Designing a minibinder against a bacterial DUF465 protein

The target is a bacterial DUF465 domain-containing protein, with this sequence: MERREEELIQQHLNHDDELKAVYEEHLQLKNKLLEYRSKHYLTLEEEMEEKRIHKLKLASKDRMMVILGRYQGRSLAGAAK

The starting design is a helical minibinder of 76 residues: SREEKKREARRIAREILRYFRRVLPDVSGFAEAIASDNFDDIIDYIVKYLDQVEGEDGREINRLYKEFTKVVNEIN

A model of the two together, with the target as the first chain:
Amino acid sequence: MERREEELIQQHLNHDDELKAVYEEHLQLKNKLLEYRSKHYLTLEEEMEEKRIHKLKLASKDRMMVILGRYQGRSLAGAAK
Amino acid sequence: SREEKKREARRIAREILRYFRRVLPDVSGFAEAIASDNFDDIIDYIVKYLDQVEGEDGREINRLYKEFTKVVNEIN
């Protein structure tokens, strides 16, 4: 996730419960993928799970970008000042 | 060096993109991830699209994917 996206997320975590929940899910998925990357060997079941987690992680990022888009519309109105 | 490894990772990702473009109708998310040097997103897109590719193309993309992840791990 890019630094500017991360900064925008951090600005809204304390007041947007949906964003917070999706962000926490995203971090859990990222951490699980790091665990798989540290292993020398994955079972077939672990490989299938790793693939599923990659797809869920991508979906969670897409969801966060949708949520953040709501603020960018409001921010554009405010930025005109 | 770190920049040499990033260049190698980009080369591999672009090769994978050529394979995907031959067999899939829309891979714009993957192309955008490559253009922005977003290696985490590149991996996620490869995994997503690889399920849609069968046969020898899928096996070759999987080989390139393994090479890509090895190079990316060396960056960090």
């Amino acid at each position: 996730m890019e630094r500017r996206e991360e900064e925008l997320i951090q600005q809204h975590l304390n007041h947007d419960d949906e964003l917070k929940a999706v962000y926490e899910e995203h971090l859990q998925l990222k951490n699980k993928l790091l665990e798989y990357r540290s292993k020398h060997y994955l079972t077939l079941e672990e490989e299938m799970e790793e693939k599923r987690i990659h797809k869920l992680k991508l979906a969670s990022k897409d969801r966060m970008m949708v949520i953040l888009g709501r603020y960018q519309g409001r921010s554009l109105a405010g930025a005109a000042k | 060096s770190r920049e040499e490894k990033k260049r190698e990772a980009r080369r591999i990702a672009r090769e994978i993109l050529r394979y995907f473009r031959r067999v899939l109708p829309d891979v714009s998310g993957f192309a955008e991830a490559i253009a922005s040097d977003n290696f985490d997103d590149i991996i996620d897109y490869i995994v997503k699209y690889l399920d849609q590719v069968e046969g020898e193309d899928g096996r070759e993309i999987n080989r390139l994917y393994k090479e890509f992840t090895k190079v990316v791990n060396e960056i960090n």

The site is largely helical and rich in positive charge. Target Lys51, Lys55, Lys57 and Lys61 surround His54 and Leu58, with Arg37 on a neighbouring stretch. The binder's third helix lies along this surface. Its Asp41, Asp44 and Asp51 form salt bridges with target Lys61, Lys57 and Lys55, respectively, while its Ile43, Tyr45 and Val47 supply nonpolar contact. From the fourth helix, binder Asn73 hydrogen bonds to target Arg37.

All structures and outcomes here come from computational prediction, not measurement, and real binding may differ. Each candidate is made by mutating the working design, the best binder so far, and is compared with it.

We begin with the binder carrying V72L, which is predicted to match the starting design in binding. Neither valine nor leucine at this fourth-helix position keeps contact with the target. Binder Lys48 comes to rest against target Leu58, without evident benefit, and the starting design stays.

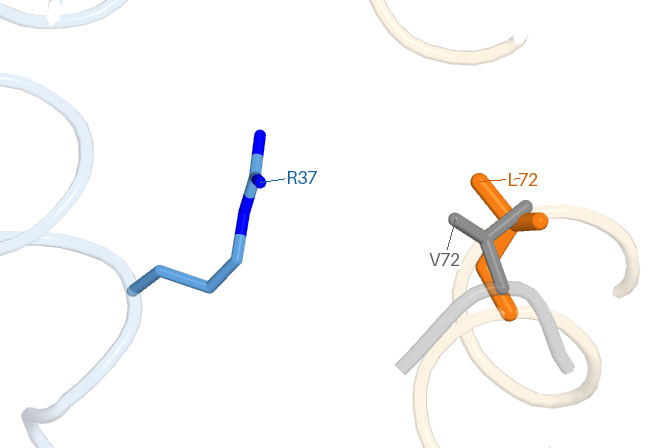
V72L near target Arg37, with the old side chain in gray, the new one in orange and target residues in blue. These views use one predicted model apiece and draw its polar contacts as dashes; the text counts only contacts that most of the models share.

For the candidate with S36V, D40E, D44N and V47A, predicted binding deteriorates sharply. The model cannot place it reliably, so we reason from the old contacts. Binder Ser36 and Asp40 only graze the target, but Asp44 engages target His54, Lys57 and Leu58, and Val47 lies against target Lys51 and His54. Asparagine cannot form a salt bridge and alanine covers less surface. Either could matter, though neither is isolated.

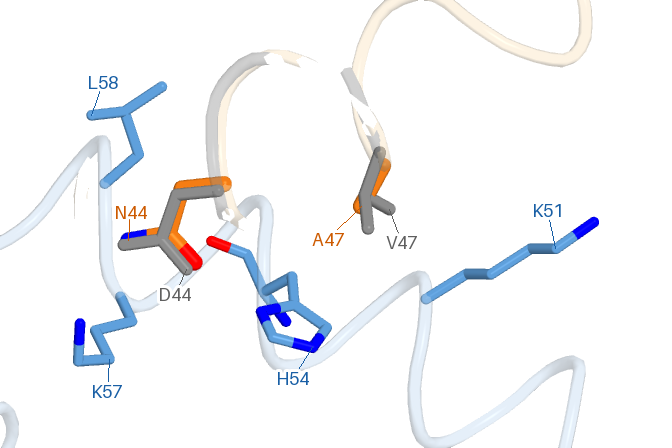
D44N and V47A laid onto the working design's pose, with target Lys51, His54, Lys57 and Leu58.

With Y45F, D51S and N73D, the binder is expected to hold the target far less firmly, again without a dependable pose. Phenylalanine could preserve binder Tyr45's contact with target Leu58, but serine gives up the charge that pairs with target Lys55. Aspartate at binder position 73 looks suitable for target Arg37, yet does not rescue the combination.

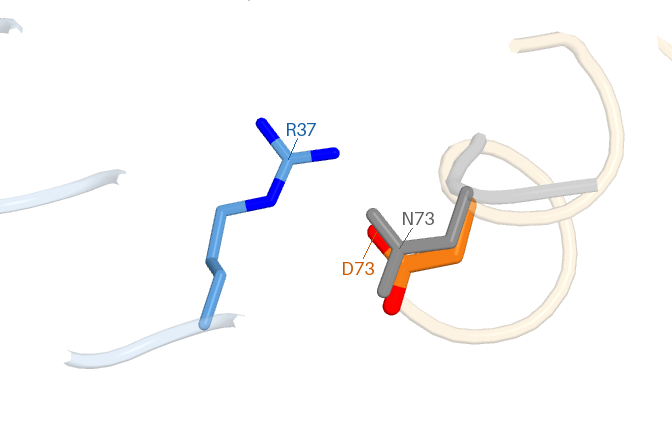
N73D laid onto the working design's pose, beside target Arg37.

The binder carrying D41Y, D44V and N73R is predicted to underperform the working design by a wide margin, and its placement is uncertain. It loses the acids that pair with target Lys61 and Lys57 and adds a positive charge where the binder meets target Arg37. Poorer charge complementarity is a plausible cause.

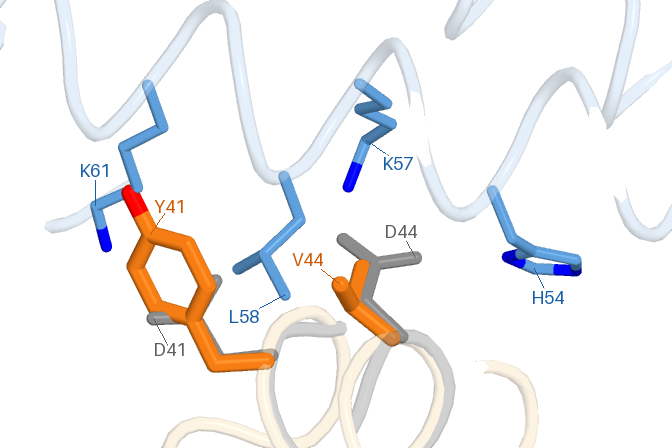
D41Y and D44V laid onto the working design's pose, with target His54, Lys57, Leu58 and Lys61.

For the I43L candidate, predicted binding improves greatly. Both isomers touch target His54 from the third helix, but the surroundings change. Binder Val47 now also reaches target Lys55, binder Lys48 meets target Leu58, and binder Asn62 hydrogen bonds to target Lys51. Leucine branches farther from the backbone and suits helices better, so it may let the whole face seat more closely. This becomes the working design.

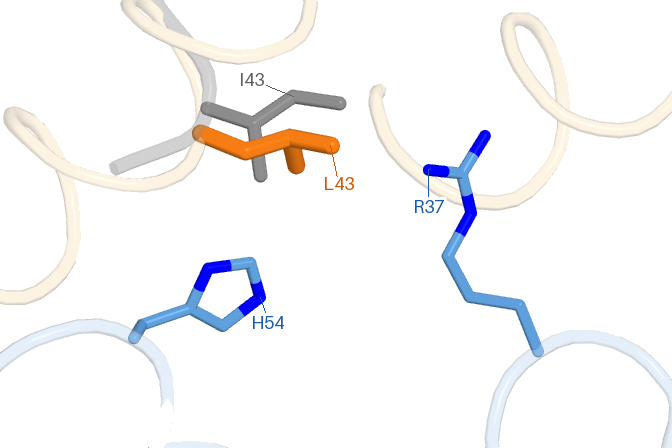
I43L with target Arg37 and His54.

With E32R, Y65S, V72I and N73H, the binder is expected to hold the target much more weakly, and no reliable complex emerges. Binder Glu32 and Val72 have no lasting target contacts to lose. The likelier costs are in the fourth helix, where serine removes the ring lying against target Lys51 and histidine replaces an amide bonded to the side chain and backbone of target Arg37.

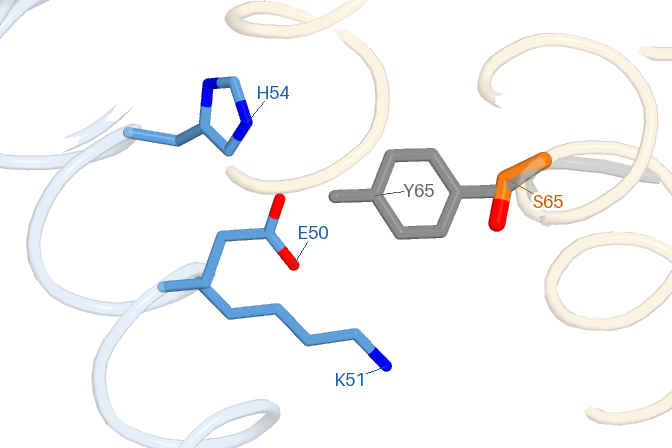
Y65S laid onto the working design's pose, with target Glu50, Lys51 and His54.

The binder carrying E32K, V47L and V72I is predicted to fall far short of the working design, with no trustworthy placement. Of the residues replaced, only Val47 touches the target steadily, fitting among its Lys51, His54 and Lys55. Leucine may be too long for that space, although the charge reversal at binder position 32 could also contribute.

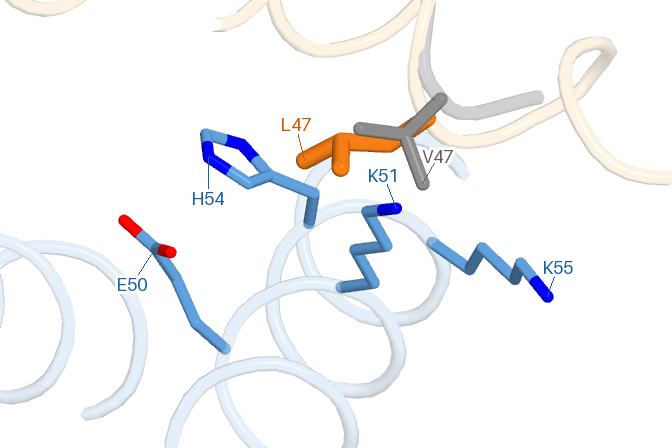
V47L laid onto the working design's pose, with target Glu50, Lys51, His54 and Lys55.

For the candidate with N38D and E54S, binding probably improves, according to the model. Both mutations lie in binder loops. Asn38 only brushes target Met1, Glu2 and Lys61, whereas Asp38 hydrogen bonds to the backbone of target Met1. A carboxylate suits the positively charged start of a chain. Binder position 54 makes no steady contact before or after, so N38D is the likelier contributor, though it is not tested alone. Both are carried forward.

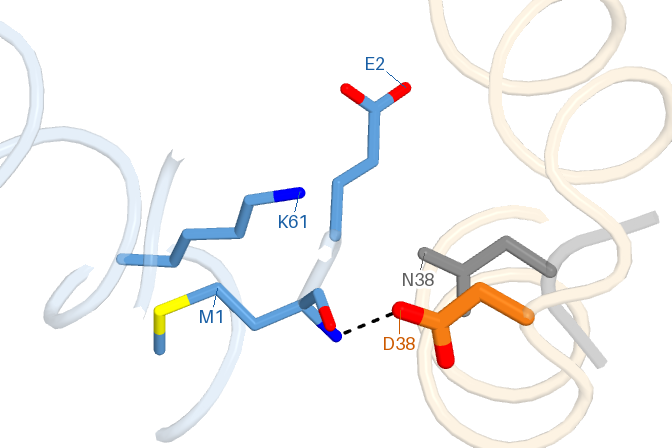
N38D with target Met1, Glu2 and Lys61.

With V47N, the binder is expected to grip the target far less firmly. Asparagine retains contact with target His54 but loses target Lys51 and Lys55. The fourth helix also lets go: binder Asn62 and Tyr65 leave target Lys51, and binder Lys66 loses its salt bridge to target Glu47. Lysines have long hydrocarbon stems, and this single mutation suggests that a nonpolar group between them supports the wider interface.

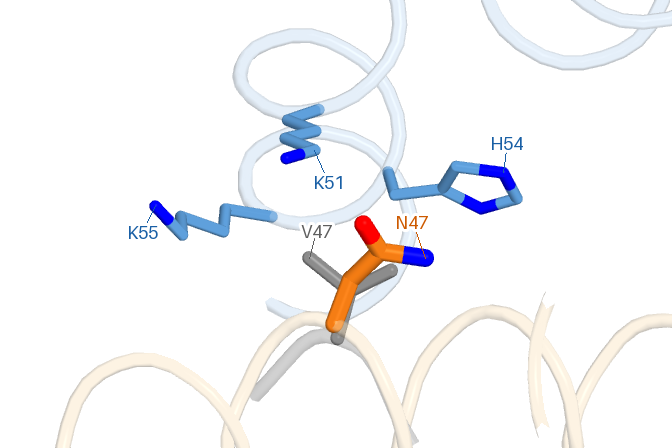
V47N with target Lys51, His54 and Lys55.

The binder carrying K48F and Y65E is predicted to underperform the working design. Phenylalanine touches target Leu58, as the lysine does, but glutamate loses the tyrosine's contact with target Lys51 despite its complementary charge. The links from binder Asn62 and Lys66 vanish too, which points toward the missing ring as the cost.

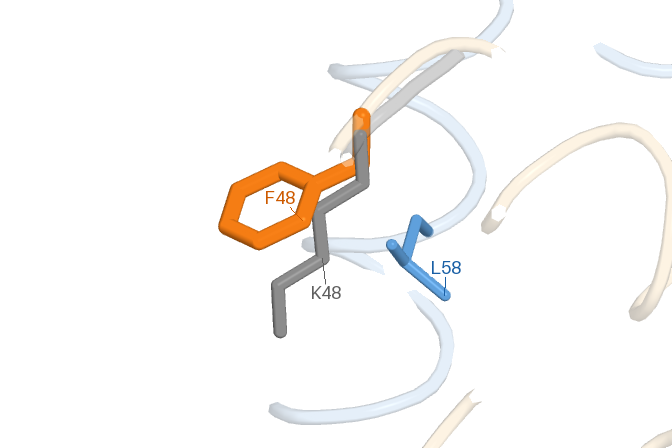
K48F beside target Leu58.

For the N73K candidate, predicted binding deteriorates severely, and the pose becomes unreliable. Binder Asn73 lies against target Arg37 and hydrogen bonds to it. Lysine brings a longer, positively charged chain to that spot, so crowding or repulsion may be responsible.

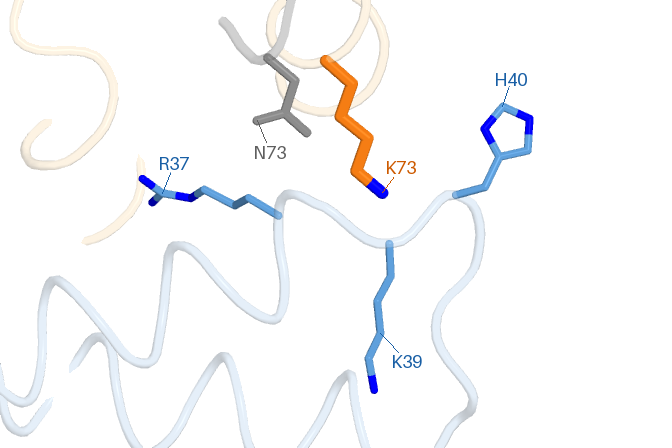
N73K with target Arg37, Lys39 and His40.

With S36N, D57L and N73G, the binder is expected to hold the target more firmly. In the second helix, Asn36 adds a hydrogen bond to target Glu2, which serine merely touches. Binder position 57 stays clear of the target, while binder Tyr65 gains hydrogen bonds to target Glu50 and His54. Gly73 hardly reaches target Arg37, so the asparagine's bonds are dispensable here, and the earlier trouble at this position may reflect what is added more than what is lost. All three mutations enter the working design, their individual effects unresolved.

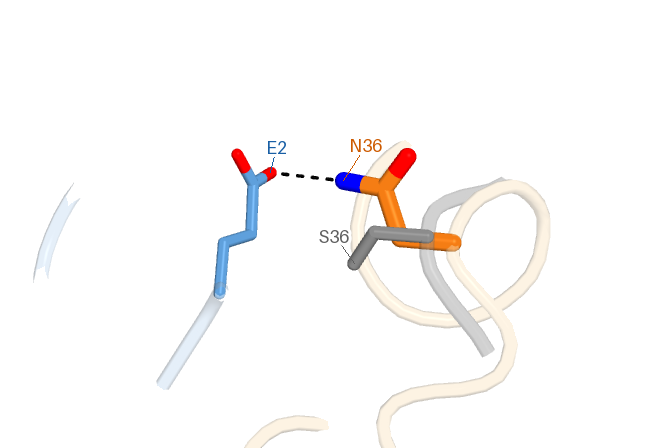
S36N beside target Glu2.

The binder carrying L43N and Y65H is predicted to do much worse than the working design. Asn43 scarcely meets target His54, and His65 keeps none of the tyrosine's contacts. The pose shifts, taking binder Val47 off target Lys55 and binder Asp40 off target Arg37, and bringing binder Asp38 near the like-charged target Glu5. New salt bridges from binder Asp38 and Asp40 to target Lys61 and Lys57 apparently cannot compensate.

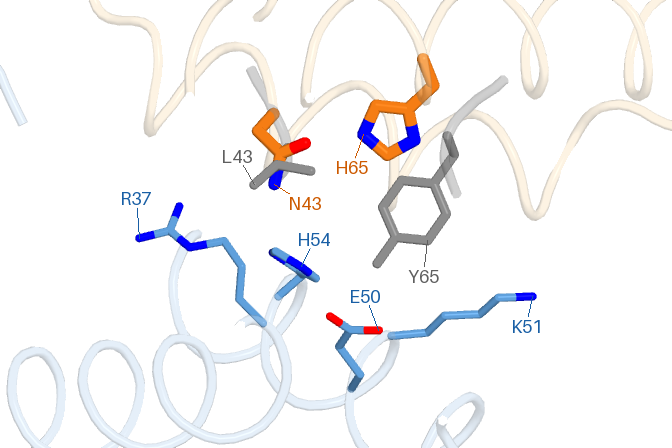
L43N and Y65H with target Arg37, Glu50, Lys51 and His54.

For the candidate with D38N, Y65R and G73N, predicted binding declines steeply. Asn73 regains a hydrogen bond to target Arg37, and binder Asp40 pairs with target Lys57. However, Asn38 loses the bond to target Met1, Arg65 finds no steady partner, and binder Asn62 and Lys66 release target Lys51 and Glu47. A flexible arginine seems a poor substitute for the ring, though the reversions may share the blame.

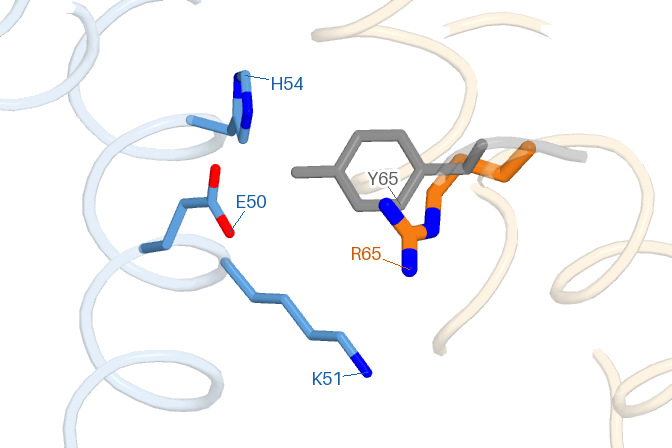
Y65R with target Glu50, Lys51 and His54.

With Y45L, L50A and Y65H, the binder is expected to hold the target far more loosely and cannot be positioned with confidence. Smaller side chains replace binder Tyr45, which contacts target Leu58, and binder Leu50, which skims target Lys51. Histidine is aromatic, but probably too short to reproduce the hydrogen bonds of Tyr65's hydroxyl.

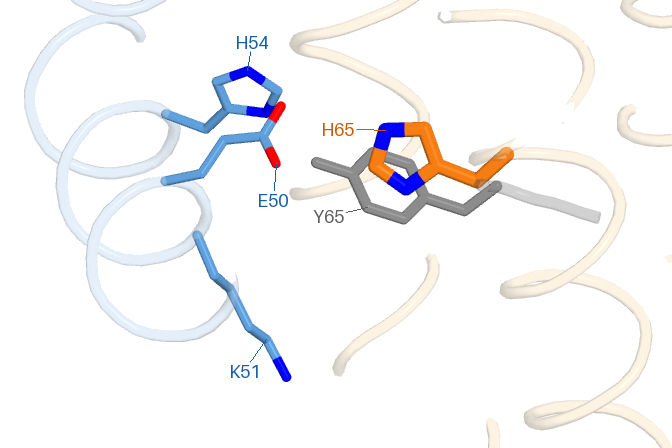
Y65H with target Glu50, Lys51 and His54.

The binder carrying E4A, I42A, N62D and F68L is predicted to outperform the working design. In the fourth helix, Asp62 turns a hydrogen bond with target Lys51 into a salt bridge. The other mutated positions have no steady target contact before or after, but could affect how the helices settle. Binder Glu32 and Asp41 gain salt bridges to target Lys81 and Lys57, while binder Leu43 loses contact with target His54. N62D offers the most direct explanation, without being isolated, and all four mutations are kept.

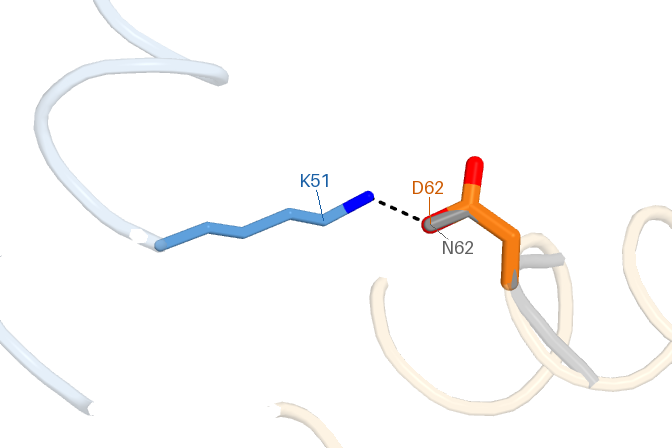
N62D beside target Lys51.

This candidate is the best overall, with a confidently modelled interface and far better predicted binding than the starting design. It combines E4A, S36N, N38D, I42A, I43L, E54S, D57L, N62D, F68L and N73G: SREAKKREARRIAREILRYFRRVLPDVSGFAEAIANDDFDDALDYIVKYLDQVSGELGREIDRLYKELTKVVGEIN

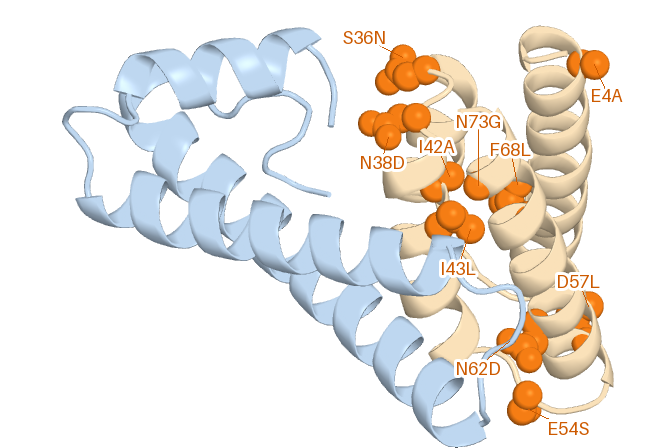
The final complex, with the target in pale blue, the binder in pale orange and side chains that differ from the start as orange spheres.

The predictions favor a binder with a nonpolar centre bordered by acids. At the centre, compact Val47 fits among target Lys51, His54 and Lys55, while binder Tyr45 and Lys48 cover target Leu58. Leucine is preferred to isoleucine at binder position 43, perhaps for how it seats the helix, since its direct contact does not persist. Binder Tyr65 offers both a ring for target Lys51 and a hydroxyl for target Glu50 and His54. Every candidate replacing it fares worse, although each carries other mutations.

Around this centre, the models favor aspartates at binder positions 40, 41, 44, 51 and 62, facing target Arg37, Lys57, Lys61, Lys55 and Lys51, with binder Lys66 answering target Glu47. At the target's ends, binder Asn36 and Asp38 bond to Glu2 and Met1, and binder Glu32 pairs with Lys81. The predictions argue most directly against polar asparagine at binder position 47 and lysine at 73, where glycine is tolerated. More tentatively, they advise against resizing Val47, replacing Tyr65 or stripping acids from the third helix.